Q: The target is a 4Fe-4S ferredoxin-type domain-containing protein from Chloroflexota.

Target sequence: MSANGKNLTAPWHGVPREEIDWHPTVVAERCMGCGLCVTSCGRNVFAFNYETKKAVVANPLHCMVGCSTCGTICDRDAIEFPSPGYVRHLIQEKKILRDVKKTIRENPEIYAFRVKK

Starting minibinder: SSISREELIELFRKGARLAKKMLKENPEYRADYQHVLNNFKIGLMFAKSGEMRKAKKIKDDIHNSMLEVKQGEPMSPEELEIVRELYES

Co-folded model of the target and the binder:
């Protein structure tokens, strides 16, 4: 409902989502139509084509950058992603490290190494 | 980083309970928290089956997904606790 329209294509670290080609691709020849990727993706990246009995990528820009869970769960290796090097290149190309340094500085509760408690 | 199977199962269960709570409390982030919840359930499935390499990959995906939900907005203390546990395990 309201959440679906608000942030599914939000910028990633200030980079407009439409400039980022991170999303799954379904290799139809290997897809056996189990539907697991369709039902497991909470961002509604996939839809199911009932005529071909295959998963399809309906909303590629909904994919969370860096997420590849659907590829991990597919027993047929039918789901492909850009390499992890794509995200590294994107970080360098878009020069986002200044904002990342600020994020680390402001969130030690998330990132600080924990020594004996 | 040598989390046991039992510890990872408990982390995923704890994470799923948190995600259900966040889903109820944050309707503006419904799709994101539903995605996080789904991933905790998938991770739990792999950990219970002993597929630890896959479970750990899902753990890393969940860590990323939780940080991406609110990108720059404050997380709750409960969310921060789970994010830390995901990172350190």
């Amino acid at each position: 409902m309201s959440a679906n329209g608000k942030n599914l294509t939000a910028p990633w670290h200030g980079v407009p989502r439409e400039e980022i080609d991170w999303h799954p691709t379904v290799v139809a020849e290997r897809c056996m139509g189990c539907g697991l990727c369709v039902t497991s993706c909470g961002r509604n990246v996939f839809a199911f084509n009932y005529e071909t009995k295959k998963a399809v990528v309906a909303n590629p820009l909904h994919c969370m950058v860096g997420c590849s869970t659907c590829g991990t769960i597919c027993d047929r290796d039918a789901i492909e992603f850009p390499s992890p090097g794509y995200v590294r290149h994107l970080i360098q190309e878009k020069k986002i490290l200044r904002d990342v340094k600020k994020t680390i500085r402001e969130n030690p509760e998330i990132y600080a190494f924990r020594v004996k408690k | 980083s040598s989390i046991s199977r039992e510890e990872l199962i408990e982390l995923f269960r704890k994470g799923a309970r948190l995600a259900k709570k966040m889903l109820k409390e944050n309707p503006e982030y419904r799709a994101d928290y539903q995605h996080v919840l789904n991933n905790f359930k998938i991770g739990l499935m792999f950990a219970k089956s002993g597929e630890m390499r896959k479970a750990k990959k899902i753990k890393d995906d969940i860590h990323n997904s939780m940080l991406e939900v609110k990108q720059g907005e404050p997380m709750s203390p409960e969310e921060l606790e789970i994010v830390r546990e995901l990172y350190e395990s």

A: All structures and binding effects discussed here are computed predictions, not measurements.

Q: What happens when the binder takes p.Glu28Met and p.Ile58Tyr?

A: Predicted binding is greatly reduced, and the starting design remains the parent. Binder Ile58, on helix 3, rests against target Thr69 and Thr72, while loop residue Glu28 only grazes target Ser2. The mutant cannot be placed reliably. Tyrosine may be too bulky beside the threonines, though the two mutations are not separated.

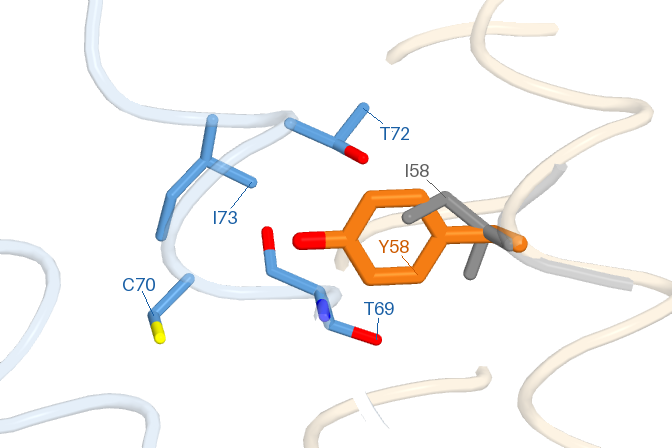
Mutation p.Ile58Tyr laid onto the parent's pose, with the old side chain gray, the new one orange, and target Thr69, Thr72 and Ile73 blue. Only one of the repeated predictions is pictured each time, with dashes for its possible hydrogen bonds; the discussion ignores those that don't recur across predictions.

Q: What about p.Tyr29Asn with p.Ala31Asp?

A: Predicted binding is essentially unchanged, so neither is kept. Binder Asp31 retains alanine's contact with target Leu8 and adds a hydrogen bond to target Asn44. Position 29 trades a faint touch of target Asn7 for packing against Asn4. Losses elsewhere, including binder Asp32 against target Met64, may offset the gains.

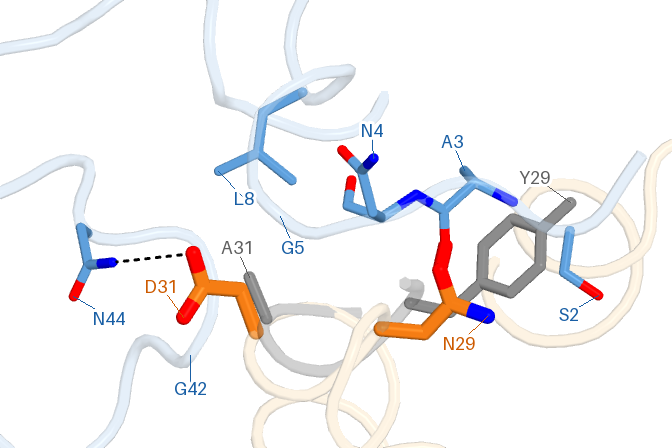
Mutations p.Ala31Asp and p.Tyr29Asn with target Asn4, Leu8 and Asn44.

Q: And p.Ile42Met with p.Glu88Pro?

A: This mutant is far less likely to bind, by the model, and has no dependable placement. In the parent, Ile42 makes a hydrophobic contact with target Ile73, and Glu88 hardly reaches target Arg114. Flexible methionine might fit less snugly, or proline might disturb the end of helix 4.

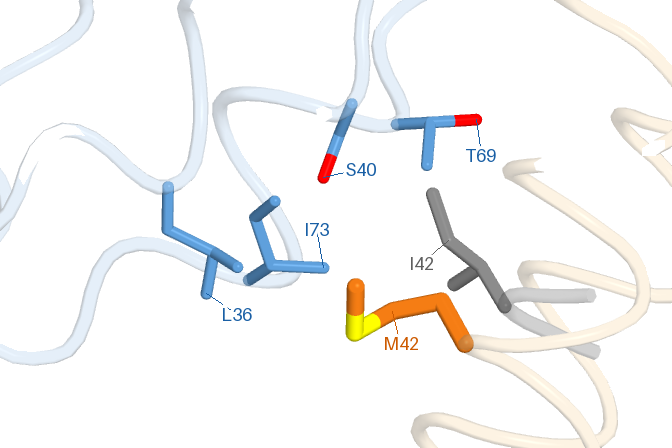
Mutation p.Ile42Met with target Leu36, Ser40, Thr69 and Ile73.

Q: How do p.Arg30Gln and p.His35Phe fare?

A: They are predicted to weaken binding severely. Binder Arg30 only brushes the target's N terminus, but His35 lies along target Cys41, Gly42 and Arg43 and hydrogen-bonds to the Gly42 backbone. Phenylalanine's ring cannot make that bond, a plausible cause, although the mutant's own contacts are uncertain.

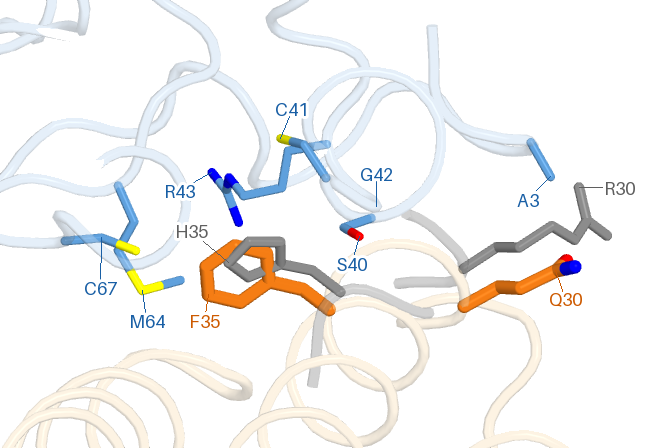
Mutations p.His35Phe and p.Arg30Gln with target Ala3, Cys41, Gly42 and Arg43.

Q: What do p.Glu28Leu and p.Arg84Asn do?

A: They are predicted to be tolerated, without enough benefit to replace the parent. Binder Leu28 now meets target Lys6 through packing and a backbone hydrogen bond. Binder Asn84 gives up arginine's bond to the target Glu109 backbone, but also escapes the like charge of target Arg114, so these effects may cancel.

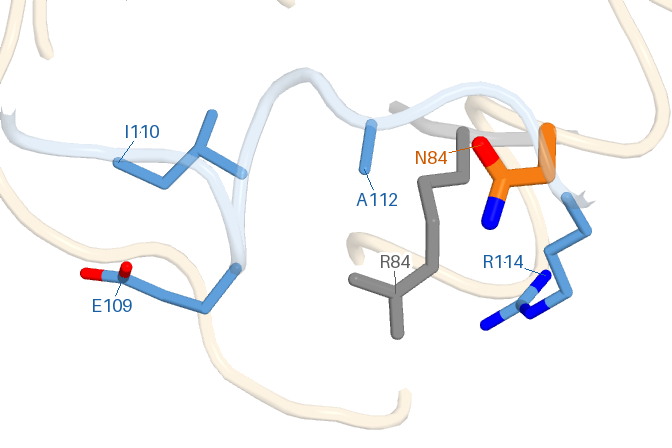
Mutation p.Arg84Asn with target Glu109, Ile110 and Arg114.

Q: Suppose the mutations are p.Ile58Phe and p.Glu68Lys?

A: Predicted binding is sharply reduced, leaving no trustworthy complex. Binder Glu68 only skims target Trp12 and Val65, though reversing its charge could matter. Both mutants with an aromatic ring replacing Ile58 fare badly, which suggests limited room against target Thr69 and Thr72.

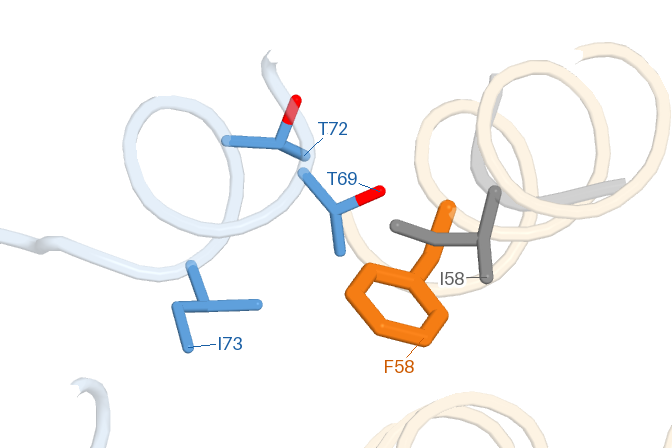
Mutation p.Ile58Phe with target Thr69, Thr72 and Ile73.

Q: What comes of p.Tyr29Asp with p.Ala31Tyr?

A: Predicted binding is improved, and this mutant becomes the parent. Where binder Ala31 reaches only target Leu8, Tyr31 spreads across Leu8, Arg43 and Asn44. Binder Asp29 settles against target Lys6, whose charge complements it. The broader ring may help, but the credit belongs to the pair.

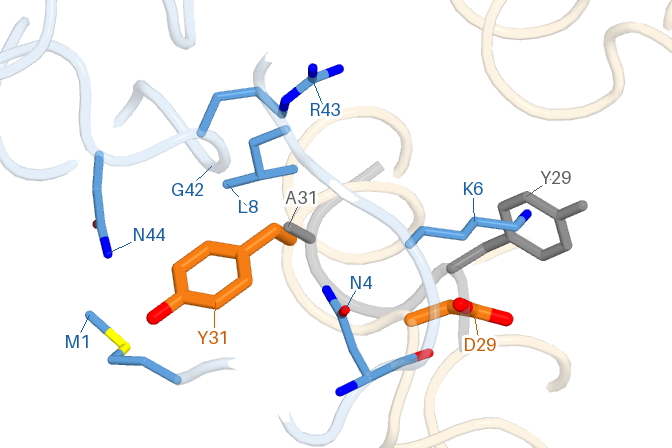
Mutations p.Ala31Tyr and p.Tyr29Asp with target Lys6, Leu8, Arg43 and Asn44.

Q: How about p.Ser65Leu and p.Glu73Asp?

A: The pair is predicted to weaken binding and is dropped. Binder Leu65 adds target Cys67 to serine's contact with Met64, but the shorter Asp73 loses the salt bridge to target Lys6. Binder Asp61 also loses its hydrogen bonds to target Thr69. These polar losses may outweigh the added packing.

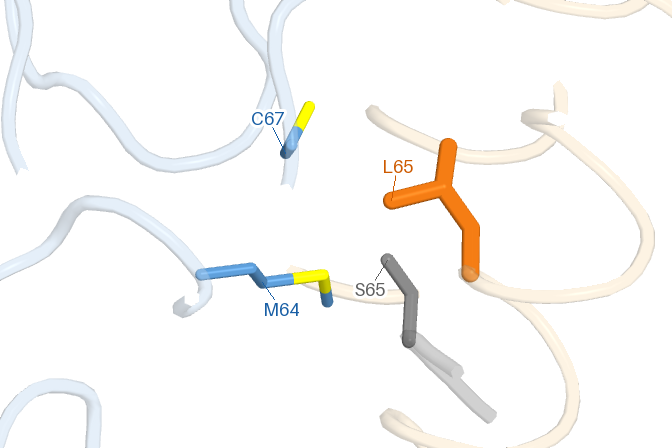
Mutation p.Ser65Leu with target Met64 and Cys67.

Q: And p.Asp61Leu together with p.Glu68Met?

A: That is predicted to be highly damaging. The parent's Asp61 hydrogen-bonds to both backbone and side chain of target Thr69, while its Glu68 leans on target Met64. The mutant's position is unresolved, but leucine cannot supply those bonds and might leave polar target groups without partners.

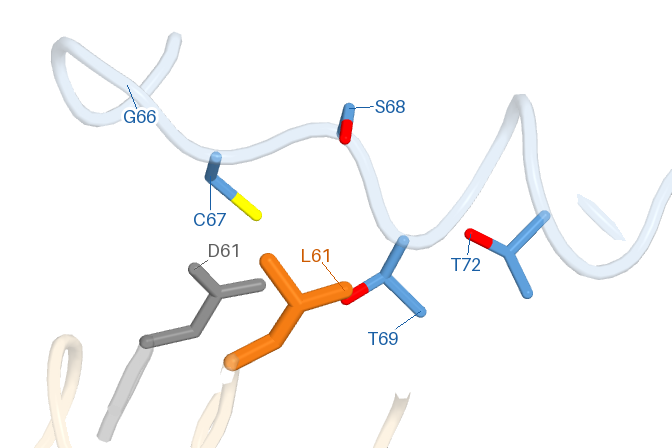
Mutation p.Asp61Leu with target Ser68, Thr69 and Thr72.

Q: What is the effect of p.Asp29Lys and p.Met75Phe?

A: Predicted binding is about the same, and the parent stays. Binder Lys29 leaves target Lys6 and only grazes Asn4, while Phe75 takes over methionine's hydrophobic contact with target Ile110. A negative charge at position 29 therefore seems dispensable.

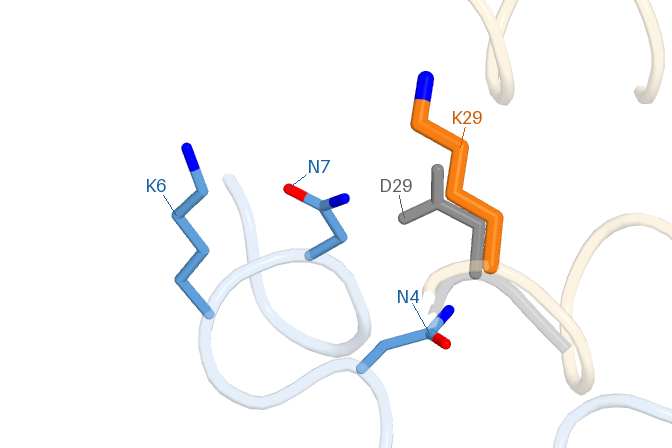
Mutation p.Asp29Lys with target Asn4, Lys6 and Asn7.

Q: What about p.Ile42Asn with p.Tyr87Val?

A: The mutant is less likely to bind, by the model. Binder Asn42 keeps target Ile73 and hydrogen-bonds to Ser40, but loses isoleucine's contact with Thr69. Binder Val87 lacks tyrosine's contact with target Tyr111. New polar contacts, including a salt bridge from binder Lys54 to target Asp75, apparently fail to repay the lost packing.

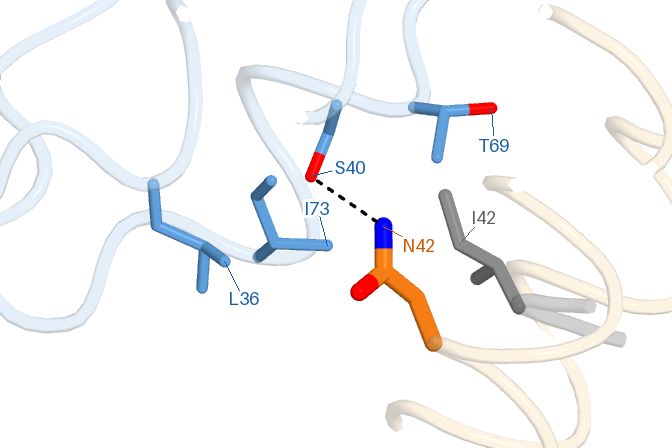
Mutation p.Ile42Asn with target Ser40, Thr69 and Ile73.

Q: How does a mutant with p.Asp29Val, p.Tyr31Trp and p.Leu80Ser do?

A: Predicted binding is greatly reduced, with no reliable arrangement of the complex. In the parent, Asp29 meets target Lys6, Tyr31 covers target Leu8, Arg43 and Asn44, and Leu80 touches target Ile110. Tryptophan may be oversized, and serine removes hydrophobic surface, but any of the three could be responsible.

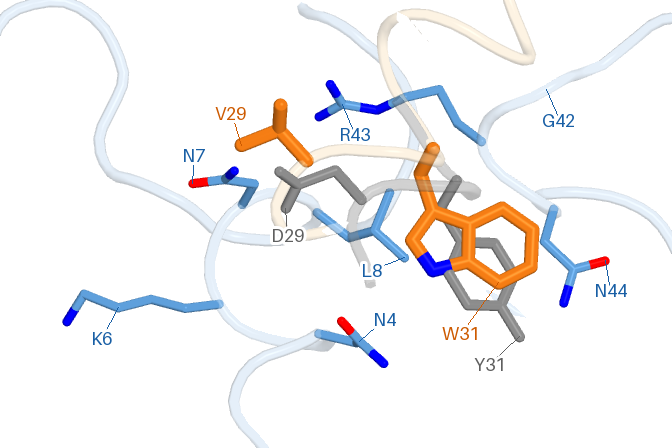
Mutations p.Tyr31Trp and p.Asp29Val with target Lys6, Leu8, Arg43 and Asn44.

Q: And p.Phe46Tyr with p.Tyr87Met?

A: The pair is predicted to be tolerated, with no clear gain, and is not kept. Binder Tyr46 holds phenylalanine's contact with target Ile73 but not Thr72. Binder Met87 preserves the contact with target Tyr111 and adds Ile110, so that patch does not seem to require a ring.

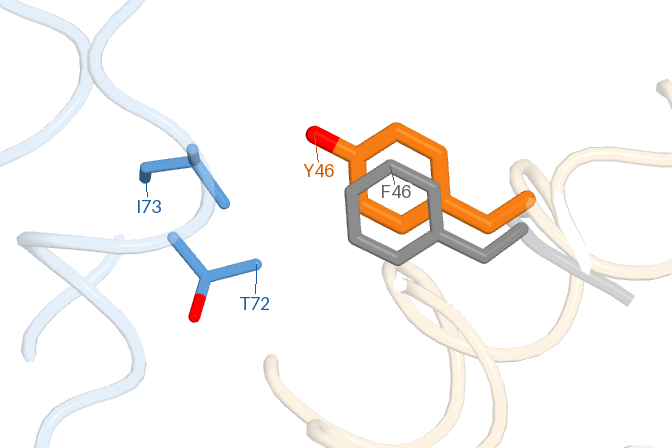
Mutation p.Phe46Tyr with target Thr72 and Ile73.

Q: What follows from p.Lys54Phe and p.Met75Ser?

A: They are predicted to weaken binding drastically, and the mutant cannot be positioned with confidence. Binder Lys54 lies against target Thr72, and Met75 against target Ile110. A rigid, uncharged ring may suit the area near target Asp75 poorly, while serine offers Ile110 little hydrophobic surface.

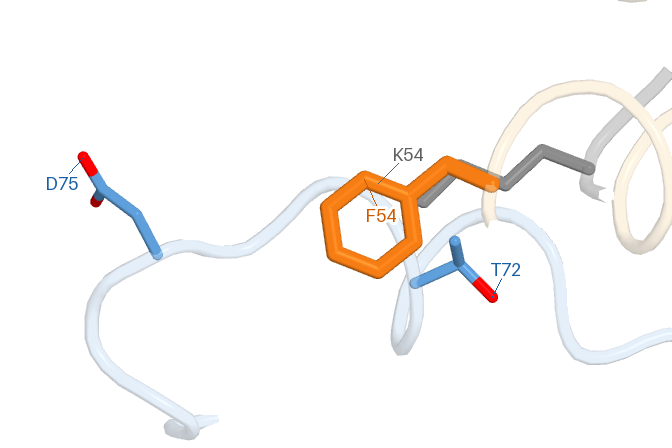
Mutation p.Lys54Phe with target Thr72 and Asp75.

Q: What if p.Tyr31Asp, p.Asn39Leu and p.Asp61Glu are combined?

A: By the model, that mutant is much less likely to bind. It removes the binder ring covering target Leu8, Arg43 and Asn44, and alters Asn39 and Asp61, both partners of target Thr69. Its new contacts are unknown. Since Asp31 is tolerated in an earlier mutant, suspicion leans toward the changes around Thr69.

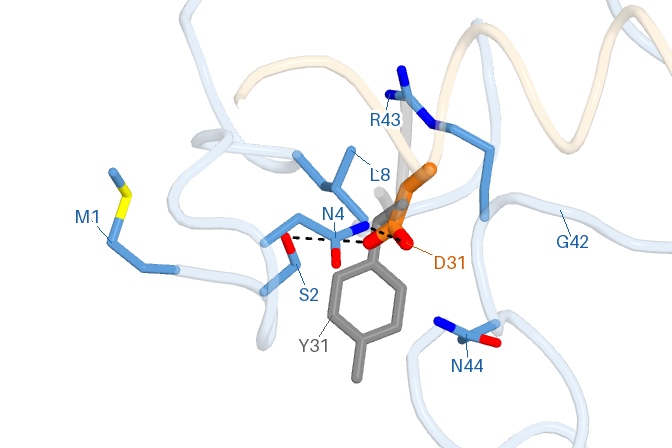
Mutation p.Tyr31Asp with target Leu8, Arg43 and Asn44.

Q: How about p.Glu28Ser, p.Arg84Val and p.Tyr87Leu?

A: Predicted binding is practically unchanged, and the parent is retained. Binder position 28 remains marginal, Val84 loses the bond to the target Glu109 backbone, and Leu87 lets go of target Tyr111. These helix 4 contacts appear to contribute little, though relief of repulsion from target Arg114 may compensate.

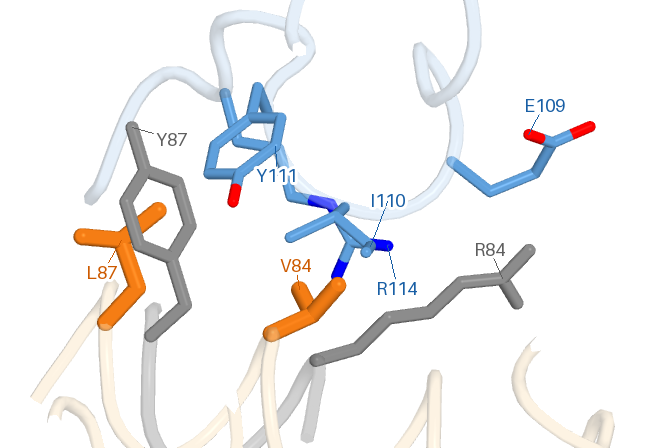
Mutations p.Arg84Val and p.Tyr87Leu with target Glu109, Tyr111 and Arg114.

Q: What do p.His35Tyr and p.Ser65Lys bring?

A: They are predicted to be very damaging, and no credible complex emerges. Binder His35 and Ser65 both touch target Met64, so larger residues could crowd it. As with phenylalanine earlier, losing histidine's fit against the target Gly42 backbone may matter, though neither replacement is tested alone.

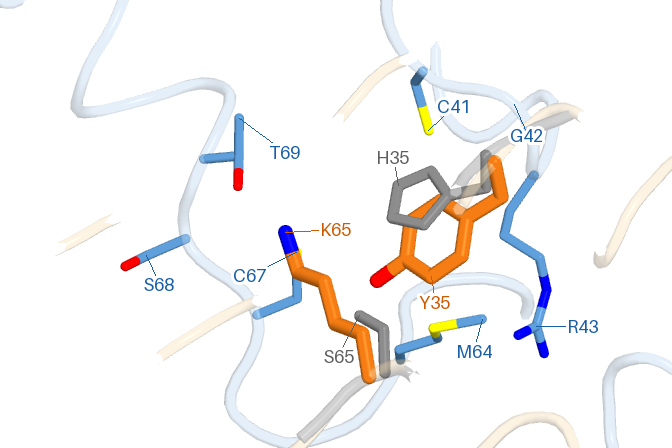
Mutations p.His35Tyr and p.Ser65Lys laid onto the parent's pose, with target Gly42, Arg43, Met64 and Cys67.

Q: And p.Asp29Asn with p.Ser65Val?

A: These are predicted to strengthen binding, and both pass into the new parent. Binder Val65 touches target Cys67 as well as Met64, while Asn29 retains only a slight contact with target Lys6. Binder Lys57 also gains a hydrogen bond to target Thr72. Leucine reaches the same residues in a weaker mutant, so compact valine may add packing without disrupting binder Asp61, although the accompanying mutations differ.

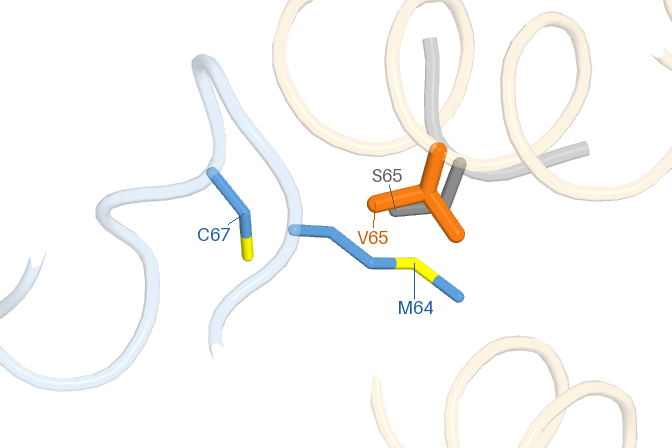
Mutation p.Ser65Val with target Met64 and Cys67.

Q: What happens with p.Asn39His, p.Glu51Arg and p.Val69His?

A: Predicted binding is improved, and all three are kept. Binder Arg51 forms a salt bridge with target Asp75, where glutamate has no stable contact. Binder His39 preserves the hydrogen bond and packing with target Thr69, and binder His69 still touches target Met64. The binder also shifts, bringing its Met45 onto target Leu36 and its Tyr31 off target Arg43. The new charge pair is an appealing explanation, but it is not isolated.

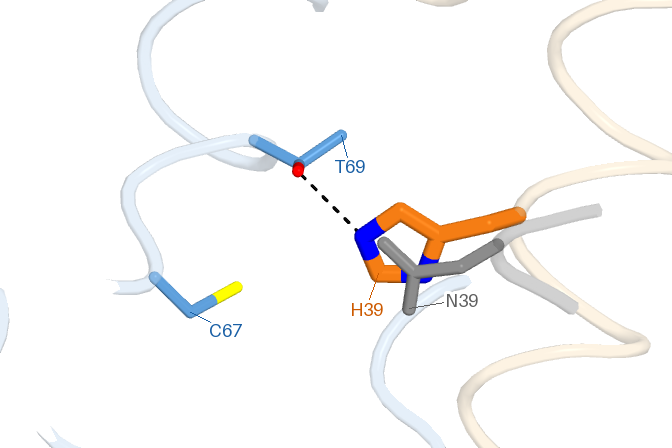
Mutation p.Asn39His with target Cys67 and Thr69.

Q: Which design is best overall?

A: This last mutant, whose predicted binding is greatly improved over the start. It carries p.Tyr29Asn, p.Ala31Tyr, p.Asn39His, p.Glu51Arg, p.Ser65Val and p.Val69His, and its interface is modelled with confidence.

Final sequence: SSISREELIELFRKGARLAKKMLKENPENRYDYQHVLNHFKIGLMFAKSGRMRKAKKIKDDIHNVMLEHKQGEPMSPEELEIVRELYES

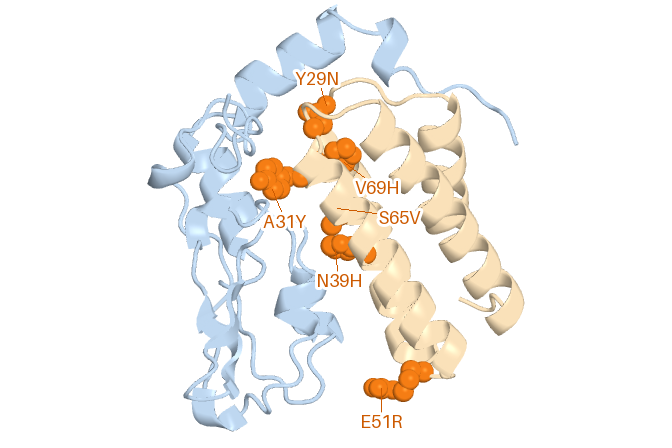
The final complex, with the target pale blue, the binder pale orange and side chains that differ from the start as orange spheres.

Q: What does this target want from a binder?

A: The predictions favor an interface carried by binder helices 2 and 3. Its polar center has His35 bonding to the target Gly42 backbone, with His39 and Asp61 supplying hydrogen bonds at target Thr69 and Thr72. Around it, they favor well-sized packing residues: Tyr31 on target Leu8, Met45 on target Leu36, Phe46 and Ile58 on target Ile73, and Val65 on target Met64 and Cys67. Charges are complementary, with binder Asp32 facing target Arg43, and binder Arg51 and Lys54 facing target Asp75.

Binder positions 28, 29, 84 and 87 appear more permissive. The predictions disfavor mutants with phenylalanine or tyrosine at 35 or 58, leucine or lysine at 65, or replacements for Ile42, Lys54 or Asp61. Because every mutant combines mutations, each of these preferences is an inference.